A two-helix minibinder against a Lachnoanaerobaculum AAA+ ATPase

The target is an AAA+ ATPase domain-containing protein from Lachnoanaerobaculum, possibly one domain of it: MKSTDIIDCKSDCETYIQFNLIKIKKNSKSIEIKNMKKLSEFIQKEKNGRITICGENGSGKSTILAVLKEKLGDDAYLFSQYLNLYFDGSDSDSKSSGEEVVIKLENILNKVYVKYLLLDEWDANLDKHNISILSSKIDDVAKHKLIIEVRHRNNK

The starting design is a 66-residue minibinder: QILVLPEFDEENATENELAKRFLEGRRLAREALRKNAGDPAAQREIRRRNHAYLQRIIAAMDRAAQ

A model of the two together, with the target as the first chain:
């Protein structure tokens, strides 16, 4: 959570950001955002809500979250199954199990007190039942803080 | 230097070029942290230098958007 933490992402980190291939929604309403500056300005004006970044793999969605975490510093918390597992010099591909993700995400939703919560593909290894439960919890938290998410299972 | 970060064009780089530099900087810092496992002073300095580098990239992204 410290601003000096180094975050690495295995899925989309090798790609650059293609805003023309990305759709951004707040509370299911589309928003036209053309670059990182405009995205961060929009985010910093908002006090609460749920922003969803949609796009195909390789469009830079996870890179957007990494840049946002660096811009927002200690005001943001980045949750990623890929980023938070191994920072000790390992290049391991290990991912949290579905049970571990549910426990970790519930802890973060209940106990992490930041202005911005950044969720990178939190739904990747979850069944539909757990996705529904956690999405409902995310909506509840979004009443009081700003949540920015990249979904594994995008609605196109 | 325990972390060598490549130069980039702060004035004229595109957002896409800057995103690549961002990712490259993070990768290099991760490698440097690996090589200096067990050296807390080196790790603190690597994290500080990487943070400063990424902040320069972000400032350049803001300039590129204008």
């Amino acid at each position: 959570m410290k601003s000096t933490d180094i975050i690495d992402c295995k899925s989309d980190c090798e790609t650059y950001i293609q805003f023309n291939l990305i759709k951004i929604k707040k509370n299911s309403k589309s928003i036209e955002i053309k670059n990182m500056k405009k995205l961060s300005e929009f985010i910093q004006k908002e006090k609460n809500g749920r922003i969803t970044i949609c796009g195909e793999n390789g469009s830079g969605k996870s890179t957007i979250l990494a840049v946002l975490k660096e811009k927002l510093g200690d005001d943001a918390y980045l949750f990623s199954q890929y980023l938070n597992l191994y920072f000790d010099g390992s290049d391991s591909d290990s991912k949290s199990s579905g049970e571990e993700v549910v426990i970790k995400l519930e802890n973060i939703l209940n106990k992490v007190y930041v202005k911005y919560l950044l969720l990178d593909e939190w739904d990747a290894n979850l069944d539909k039942h757990n996705i529904s439960i956690l999405s409902s919890k995310i909506d509840d938290v979004a009443k009081h803080k700003l949540i920015i998410e990249v979904r594994h299972r995008n609605n196109k | 230097q325990i972390l060598v970060l490549p130069e980039f064009d702060e004035e004229n780089a595109t957002e896409n070029e800057l995103a690549k530099r961002f990712l490259e900087g993070r990768r290099l810092a991760r490698e440097a942290l690996r090589k200096n496992a067990g050296d807390p002073a080196a790790q603190r300095e690597i994290r500080r230098r990487n943070h400063a580098y990424l902040q320069r990239i972000i400032a350049a992204m803001d300039r590129a958007a204008q």

All structures here are models, and every statement about binding is a prediction computed from them, not a measurement.

The binder lays two helices against the target. On helix 1, E15, N16, A19 and L23 meet the target's loops, F22 rests on the target helix bearing A66, V67 and E70, and R26, R30 and L33 reach target I6 to D8. On helix 2, N50 touches target I6, H51, L54 and Q55 gather around target E70, and I58, M61, D62 and A65 continue across target K71, V67 and K37. Below, residues belong to the binder unless marked as the target's, and each candidate is made from the best design so far.

1. The first candidate carries R30K and L54R. R30, on helix 1, forms a salt bridge with target D8, and L54, on helix 2, packs against target E70. The predicted affinity declines. K30 trades the bridge for contact with target Y86, R54 pairs with target E70, and D62 stops packing against target K37. The new ion pair apparently fails to repay these losses, though neither mutation is isolated.

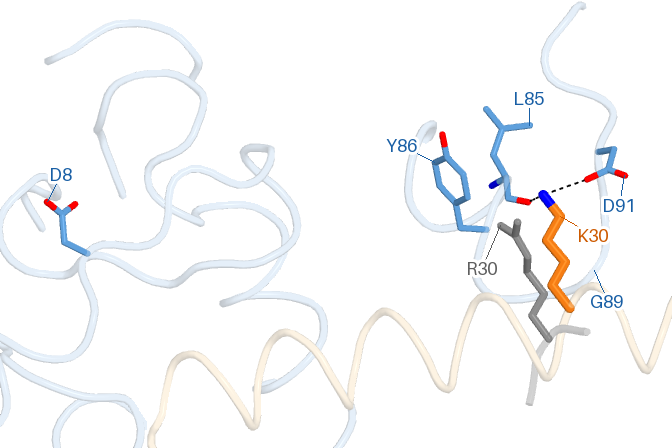
R30K beside target D8 and Y86, with the old side chain in gray, the new one in orange and target residues in blue. Dashes in these pictures mark polar contacts in a single prediction; only those that persist from model to model count as bonds in the text.

2. L33I accompanies L54R. L33, on helix 1, rests on target I6, and L54 on target E70. This candidate is expected to come out behind the starting design. The binder shifts, I33 finds no steady partner, and D62 again loses its packing on target K37. R54 again bridges to target E70, which suggests that matching this charge is not enough: an exposed ion pair must compete with water.

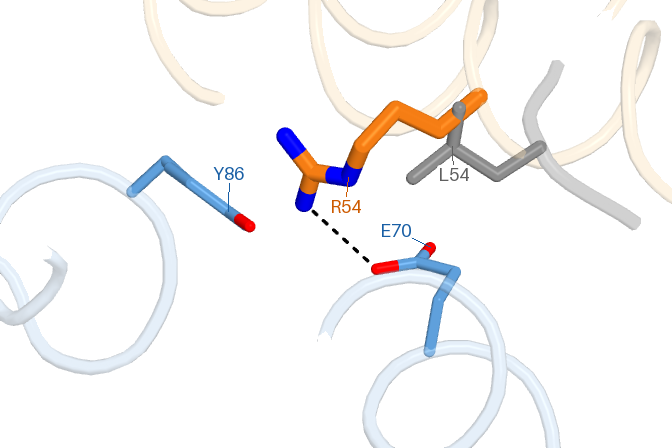
L54R with target E70 and Y86.

3. E15F, R34I and Q66E come together. E15 packs on target N35 and M36 and hydrogen-bonds to the latter's backbone, while R34 grazes target D88 and G89, and the terminal Q66 grazes target K37. Set against the starting design, the modelled affinity comes out behind. In a shifted pose, F15 lies on target I17 and M36, I34 has no lasting contact, and E66 bridges to target K37. The lost hydrogen bond, which a phenyl ring cannot supply, is one plausible cost.

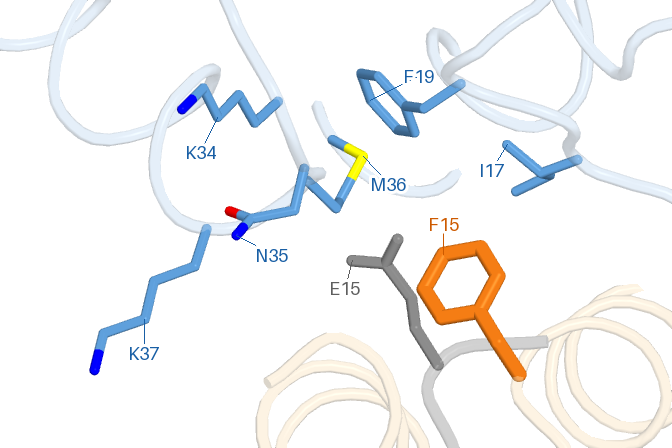
E15F among target I17, N35, M36 and K37.

4. The mutations are F22R and A65D. F22 covers target A66, V67 and E70, and A65, at the end of helix 2, touches target K37. The binder's predicted hold is much weaker. No reliable pose emerges, so new contacts cannot be read. Both mutations offer a charge opposite to a nearby target residue, but arginine on the nonpolar patch under F22 may cost more than any pairing returns.

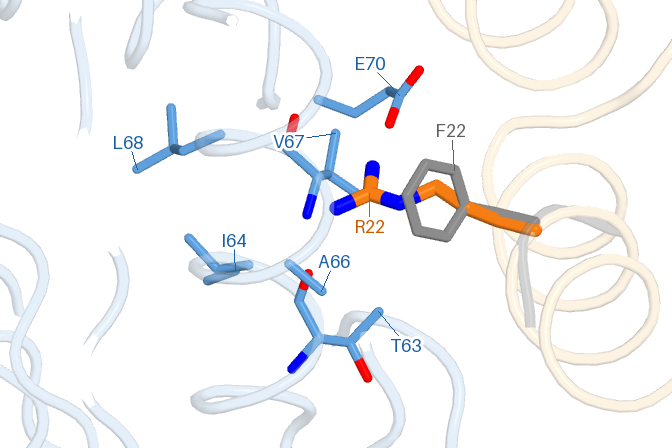
F22R laid onto the earlier pose, near target A66, V67 and E70.

5. A19V is paired with R47E. A19 packs against target I17, and R47, on helix 2, only brushes target T4, D5 and I6. The computed affinity improves, and this becomes the best design so far. V19 reaches target Y16 as well as I17, while E47 has no steady partner and D62 loses its packing on target K37. Fuller contact with the loop may explain the gain, but the charge reversal could also contribute.

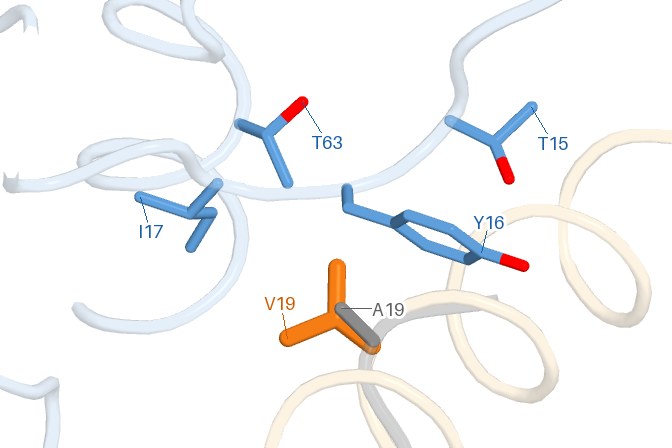
A19V beside target Y16 and I17.

6. N50L changes a helix 2 residue that now has no steady contact with the target. The candidate is predicted to come out far ahead, and it is carried forward. L50 packs on target L85, as do R30 and L33, and R26 hydrogen-bonds to the backbone of target L83. Replacing a polar amide with leucine seems to create a nonpolar seat for this target loop, bringing neighboring residues into play.

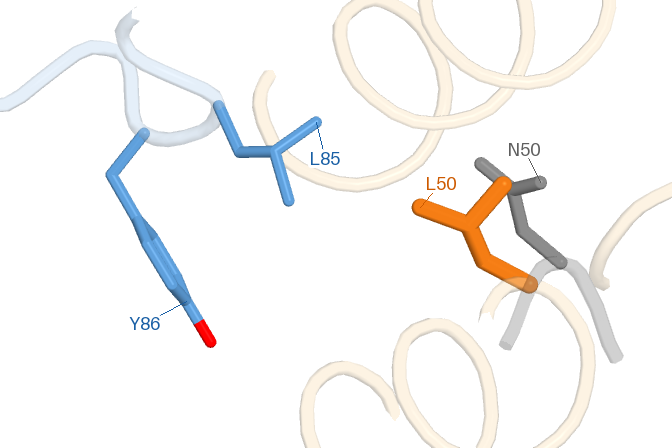
N50L with target L85 and Y86.

7. R34I is tried alone. R34, on helix 1, now lies against target F87. The predicted affinity comes out about even with the best design so far, and the mutation is not kept. I34 touches the same ring, so the contact probably needs only a stretch of hydrocarbon, which either side chain provides.

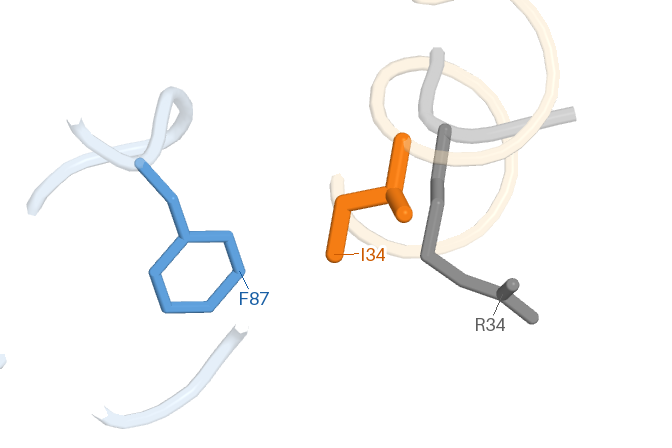
R34I beside target F87.

8. E47R and H51R both alter helix 2. E47 now packs on and hydrogen-bonds to target Y86, and H51 does the same with target E70. The modelled hold on the target is weaker. Both arginines make only glancing contact, and L33, R34 and L50 lose their packing on target L85 and F87. The longer, positive side chains apparently cannot reproduce the hydrogen bonds, even beside an acidic partner.

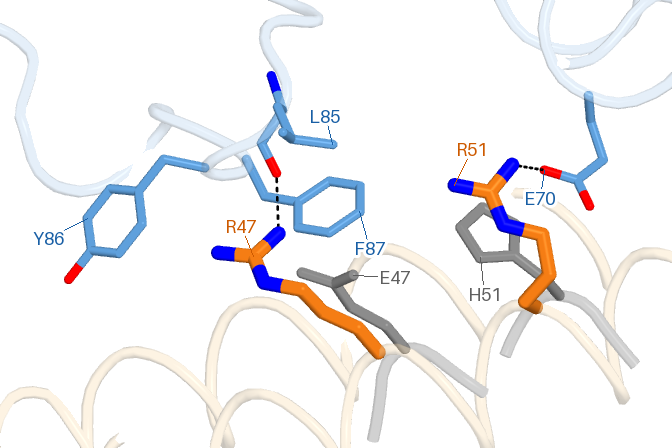
E47R and H51R with target E70, L85, Y86 and F87.

9. I58Y changes the helix 2 residue that packs against target E70 and K71. The predicted affinity falls sharply. The model cannot place the binder with confidence. Isoleucine likely fits closely against the hydrocarbon stems of those charged side chains, leaving too little room for a tyrosine ring.

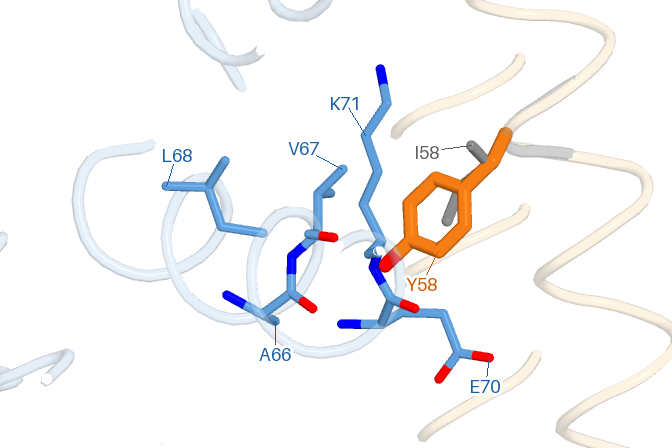
I58Y laid onto the earlier pose, near target V67, E70 and K71.

10. R26A shortens a helix 1 residue that packs on target L85 and hydrogen-bonds to the backbone of target L83. This candidate is expected to fall far behind the best design so far. A26 scarcely reaches target L85, and the contacts of L33, R34 and E47 with target L85, F87 and Y86, respectively, also go. Arginine's reach and hydrogen bonding seem to hold this whole loop against the binder.

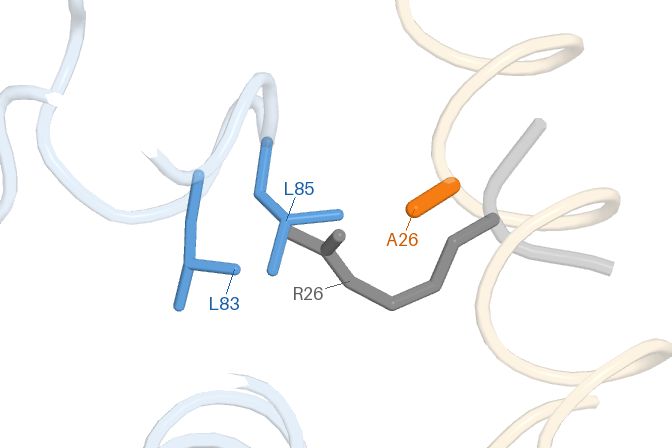
R26A with target L83 and L85.

11. E15R, K20L and L50T are combined. E15 touches target N35 and hydrogen-bonds to the backbone of target M36, K20 has no steady partner, and L50 packs on target L85. The computed affinity comes out far behind. The binder adopts a different pose, with R15 on target Q18 and the backbone of Y16, L20 on target T63 and L83, and T50 on target I7. Giving up both the E15 and L50 contacts probably unseats it, though their shares are unknown.

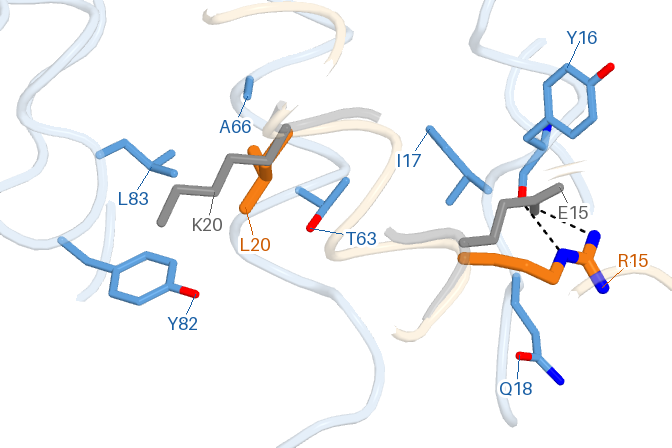
K20L and E15R near target Y16, Q18, T63 and L83, with the old binder laid onto the new pose.

12. E47R and H51R return with I58L. E47 hydrogen-bonds to target Y86, H51 to target E70, and I58 packs on target E70 and K71. The predicted hold is weaker. The pose shifts, the arginines again barely engage, and L33, R34 and L50 lose the target's L85 to F87 loop. L58 keeps isoleucine's partners, and the decline resembles that of candidate 8, so the arginine pair is the likelier cause.

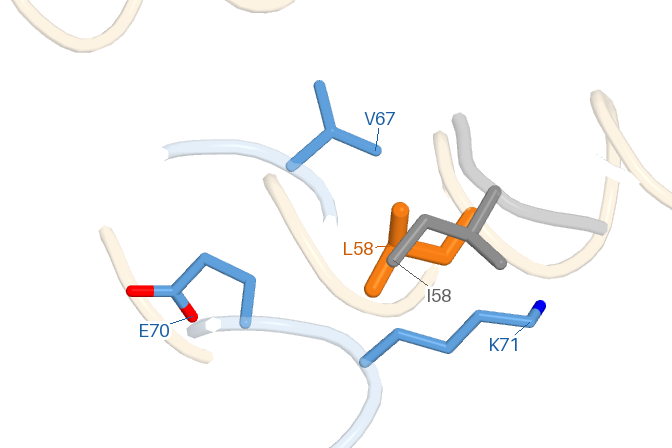
I58L with target V67, E70 and K71.

13. D62A removes the helix 2 carboxylate that forms a salt bridge with target K71. The modelled affinity drops steeply. No dependable pose remains. Since alanine suits a helix and adds no bulk, the likeliest explanation is the loss of a charge that positions the binder beside target K71 and K37.

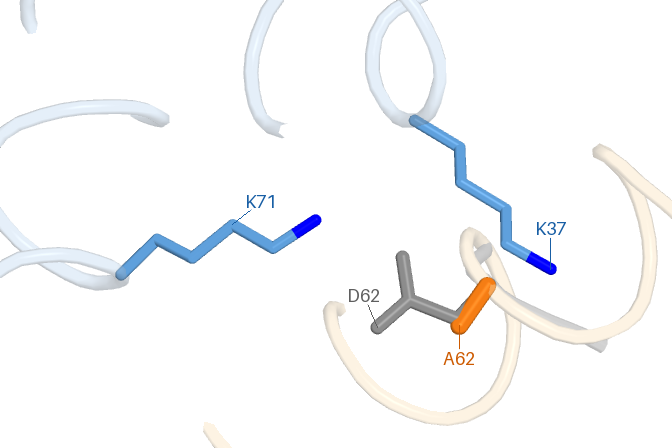
D62A laid onto the earlier pose, near target K37 and K71.

14. D62R reverses the charge of the same partner of target K71. The candidate is predicted to finish far behind the best design so far. Its placement is again uncertain. Repulsion from the target's lysines may contribute, but alanine fares badly too, so the missing negative charge is the simpler explanation.

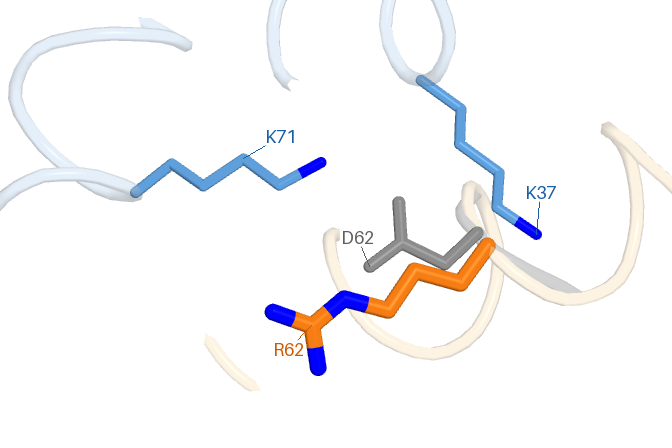
D62R laid onto the earlier pose, near target K37 and K71.

15. V19S, R30S and L54F come together. V19 packs on target Y16 and I17, R30 touches target L85 and hydrogen-bonds to the backbone of target N84, and L54 rests on target E70. The predicted affinity comes out ahead, and all three mutations are carried forward. In a shifted pose, S19 keeps valine's contacts and adds a hydrogen bond to the backbone of target I17, F54 lies on target E70, and L23 gains target E14. S30 only skims the target's L85 and Y86, and R26, L33 and E47 lose earlier contacts with that loop. The new hydrogen bond and broader ring may outweigh those losses, but no mutation can be credited alone.

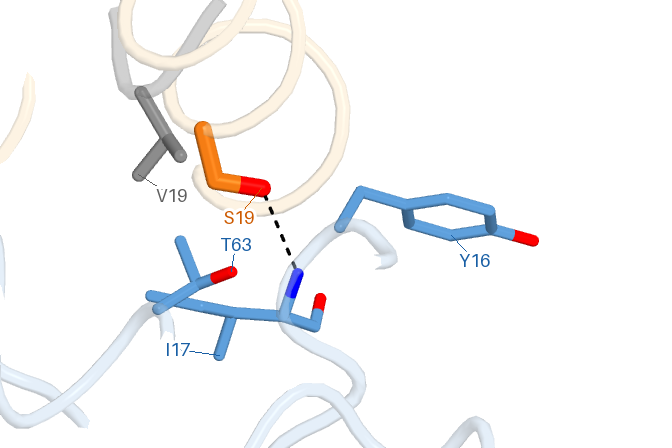
V19S with target Y16, I17 and T63.

16. The mutations are F22L, R26Y and I58D. F22 covers target A66, V67 and E70, R26 now bridges to target E14 and packs on target Y86, and I58 lies against target E70 and K71. The expected hold is much weaker. The model settles on no trustworthy pose. Shrinking the ring, removing the bridge and placing an acid beside target E70 could each be responsible.

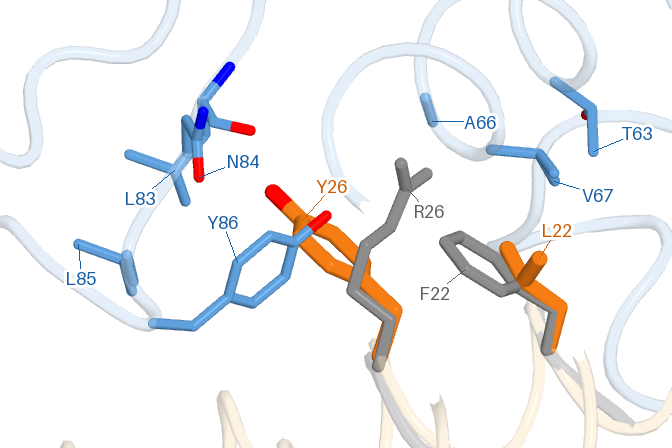
R26Y and F22L laid onto the earlier pose, near target A66, V67, L85 and Y86.

17. R34Y and E47P change residues, one on each helix, that currently lack steady target contacts. The computed affinity declines greatly. Y34 grazes target Y86, P47 touches target M1, K2 and S3, and E15 gains target F19. These contacts do not explain the loss. Proline, which has no backbone amide hydrogen, may distort helix 2.

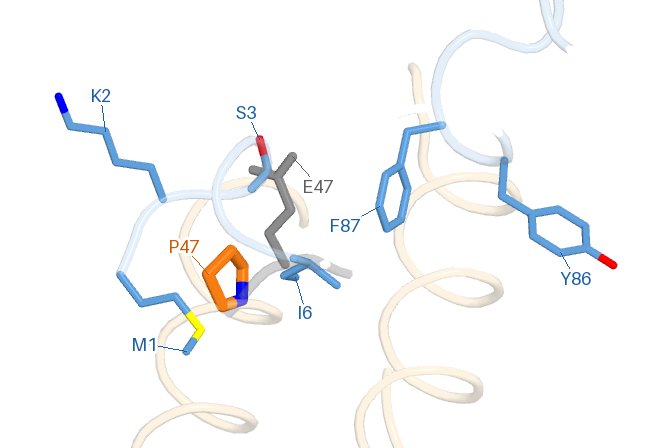
E47P with target M1, K2, S3 and Y86.

18. F22K and F54P replace the rings that pack on the target helix, F22 at A66, V67 and E70, and F54 at E70. This candidate is predicted to land far behind the best design so far. It yields no credible pose. Lysine brings charge to a largely nonpolar contact and proline probably kinks helix 2, so either might suffice.

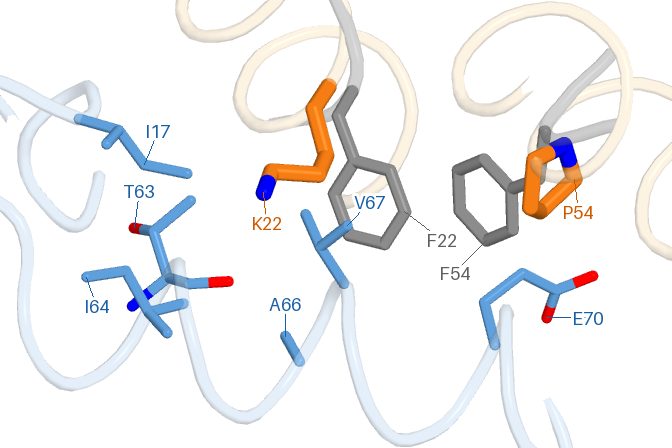
F22K and F54P laid onto the earlier pose, near target A66, V67 and E70.

19. F22R is paired with R34D. F22 sits on target A66, V67 and E70, while R34 has no steady contact. The modelled affinity comes out far behind. The binder again has no well-defined placement. Every candidate that replaces F22 ends this way, which points to a need for the ring, although it is never changed alone.

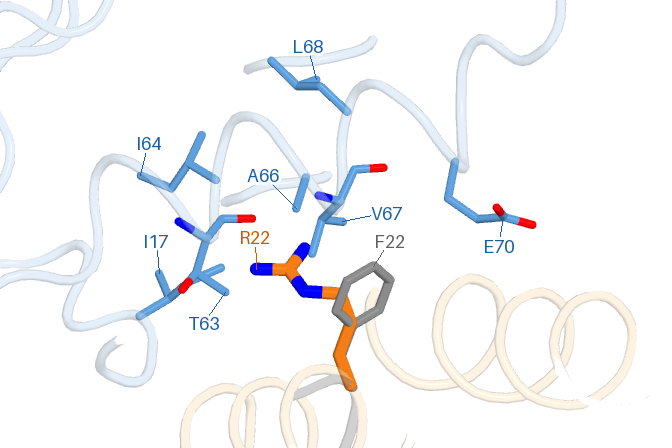
F22R laid onto the earlier pose, near target T63, A66, V67 and E70.

The best design overall is candidate 15, which differs from the start by A19S, R30S, R47E, N50L and L54F: QILVLPEFDEENATENELSKRFLEGRRLASEALRKNAGDPAAQREIERRLHAYFQRIIAAMDRAAQ

Its interface is modelled with confidence, and it is predicted to bind far better than the starting design.

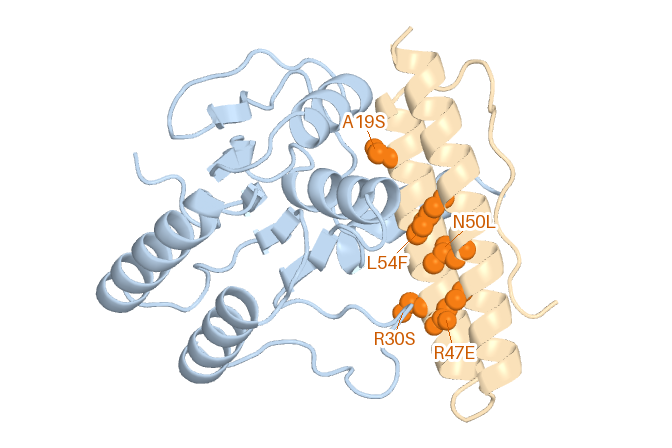
The final complex, with the target in pale blue, the binder in pale orange and side chains that differ from the start as orange spheres.

The predictions favor a nonpolar center on the target helix running from T63 to K71: phenylalanine at binder position 22, an aliphatic residue the size of isoleucine at 58, and leucine or phenylalanine at 54, supported by L23 and M61. Around it they favor specific polar contacts, with aspartate at 62 for target K71, arginine at 26 for target E14 or the loop around Y86, H51 and Q55 for target E70, and E15 for the backbone of target M36. Position 19 suits a small residue against target Y16 and I17, either valine or a hydrogen-bonding serine. Leucine at 50 brings a large predicted gain, apparently through target L85, although it makes no steady contact in the final pose.

The predictions disfavor tyrosine at 58, alanine at 26 and loss of the acid at 62. With less certainty, because these changes come in combination, they also disfavor charge at 22 or 58, proline within helix 2, and arginine at 51 or 54, however inviting target E70 appears.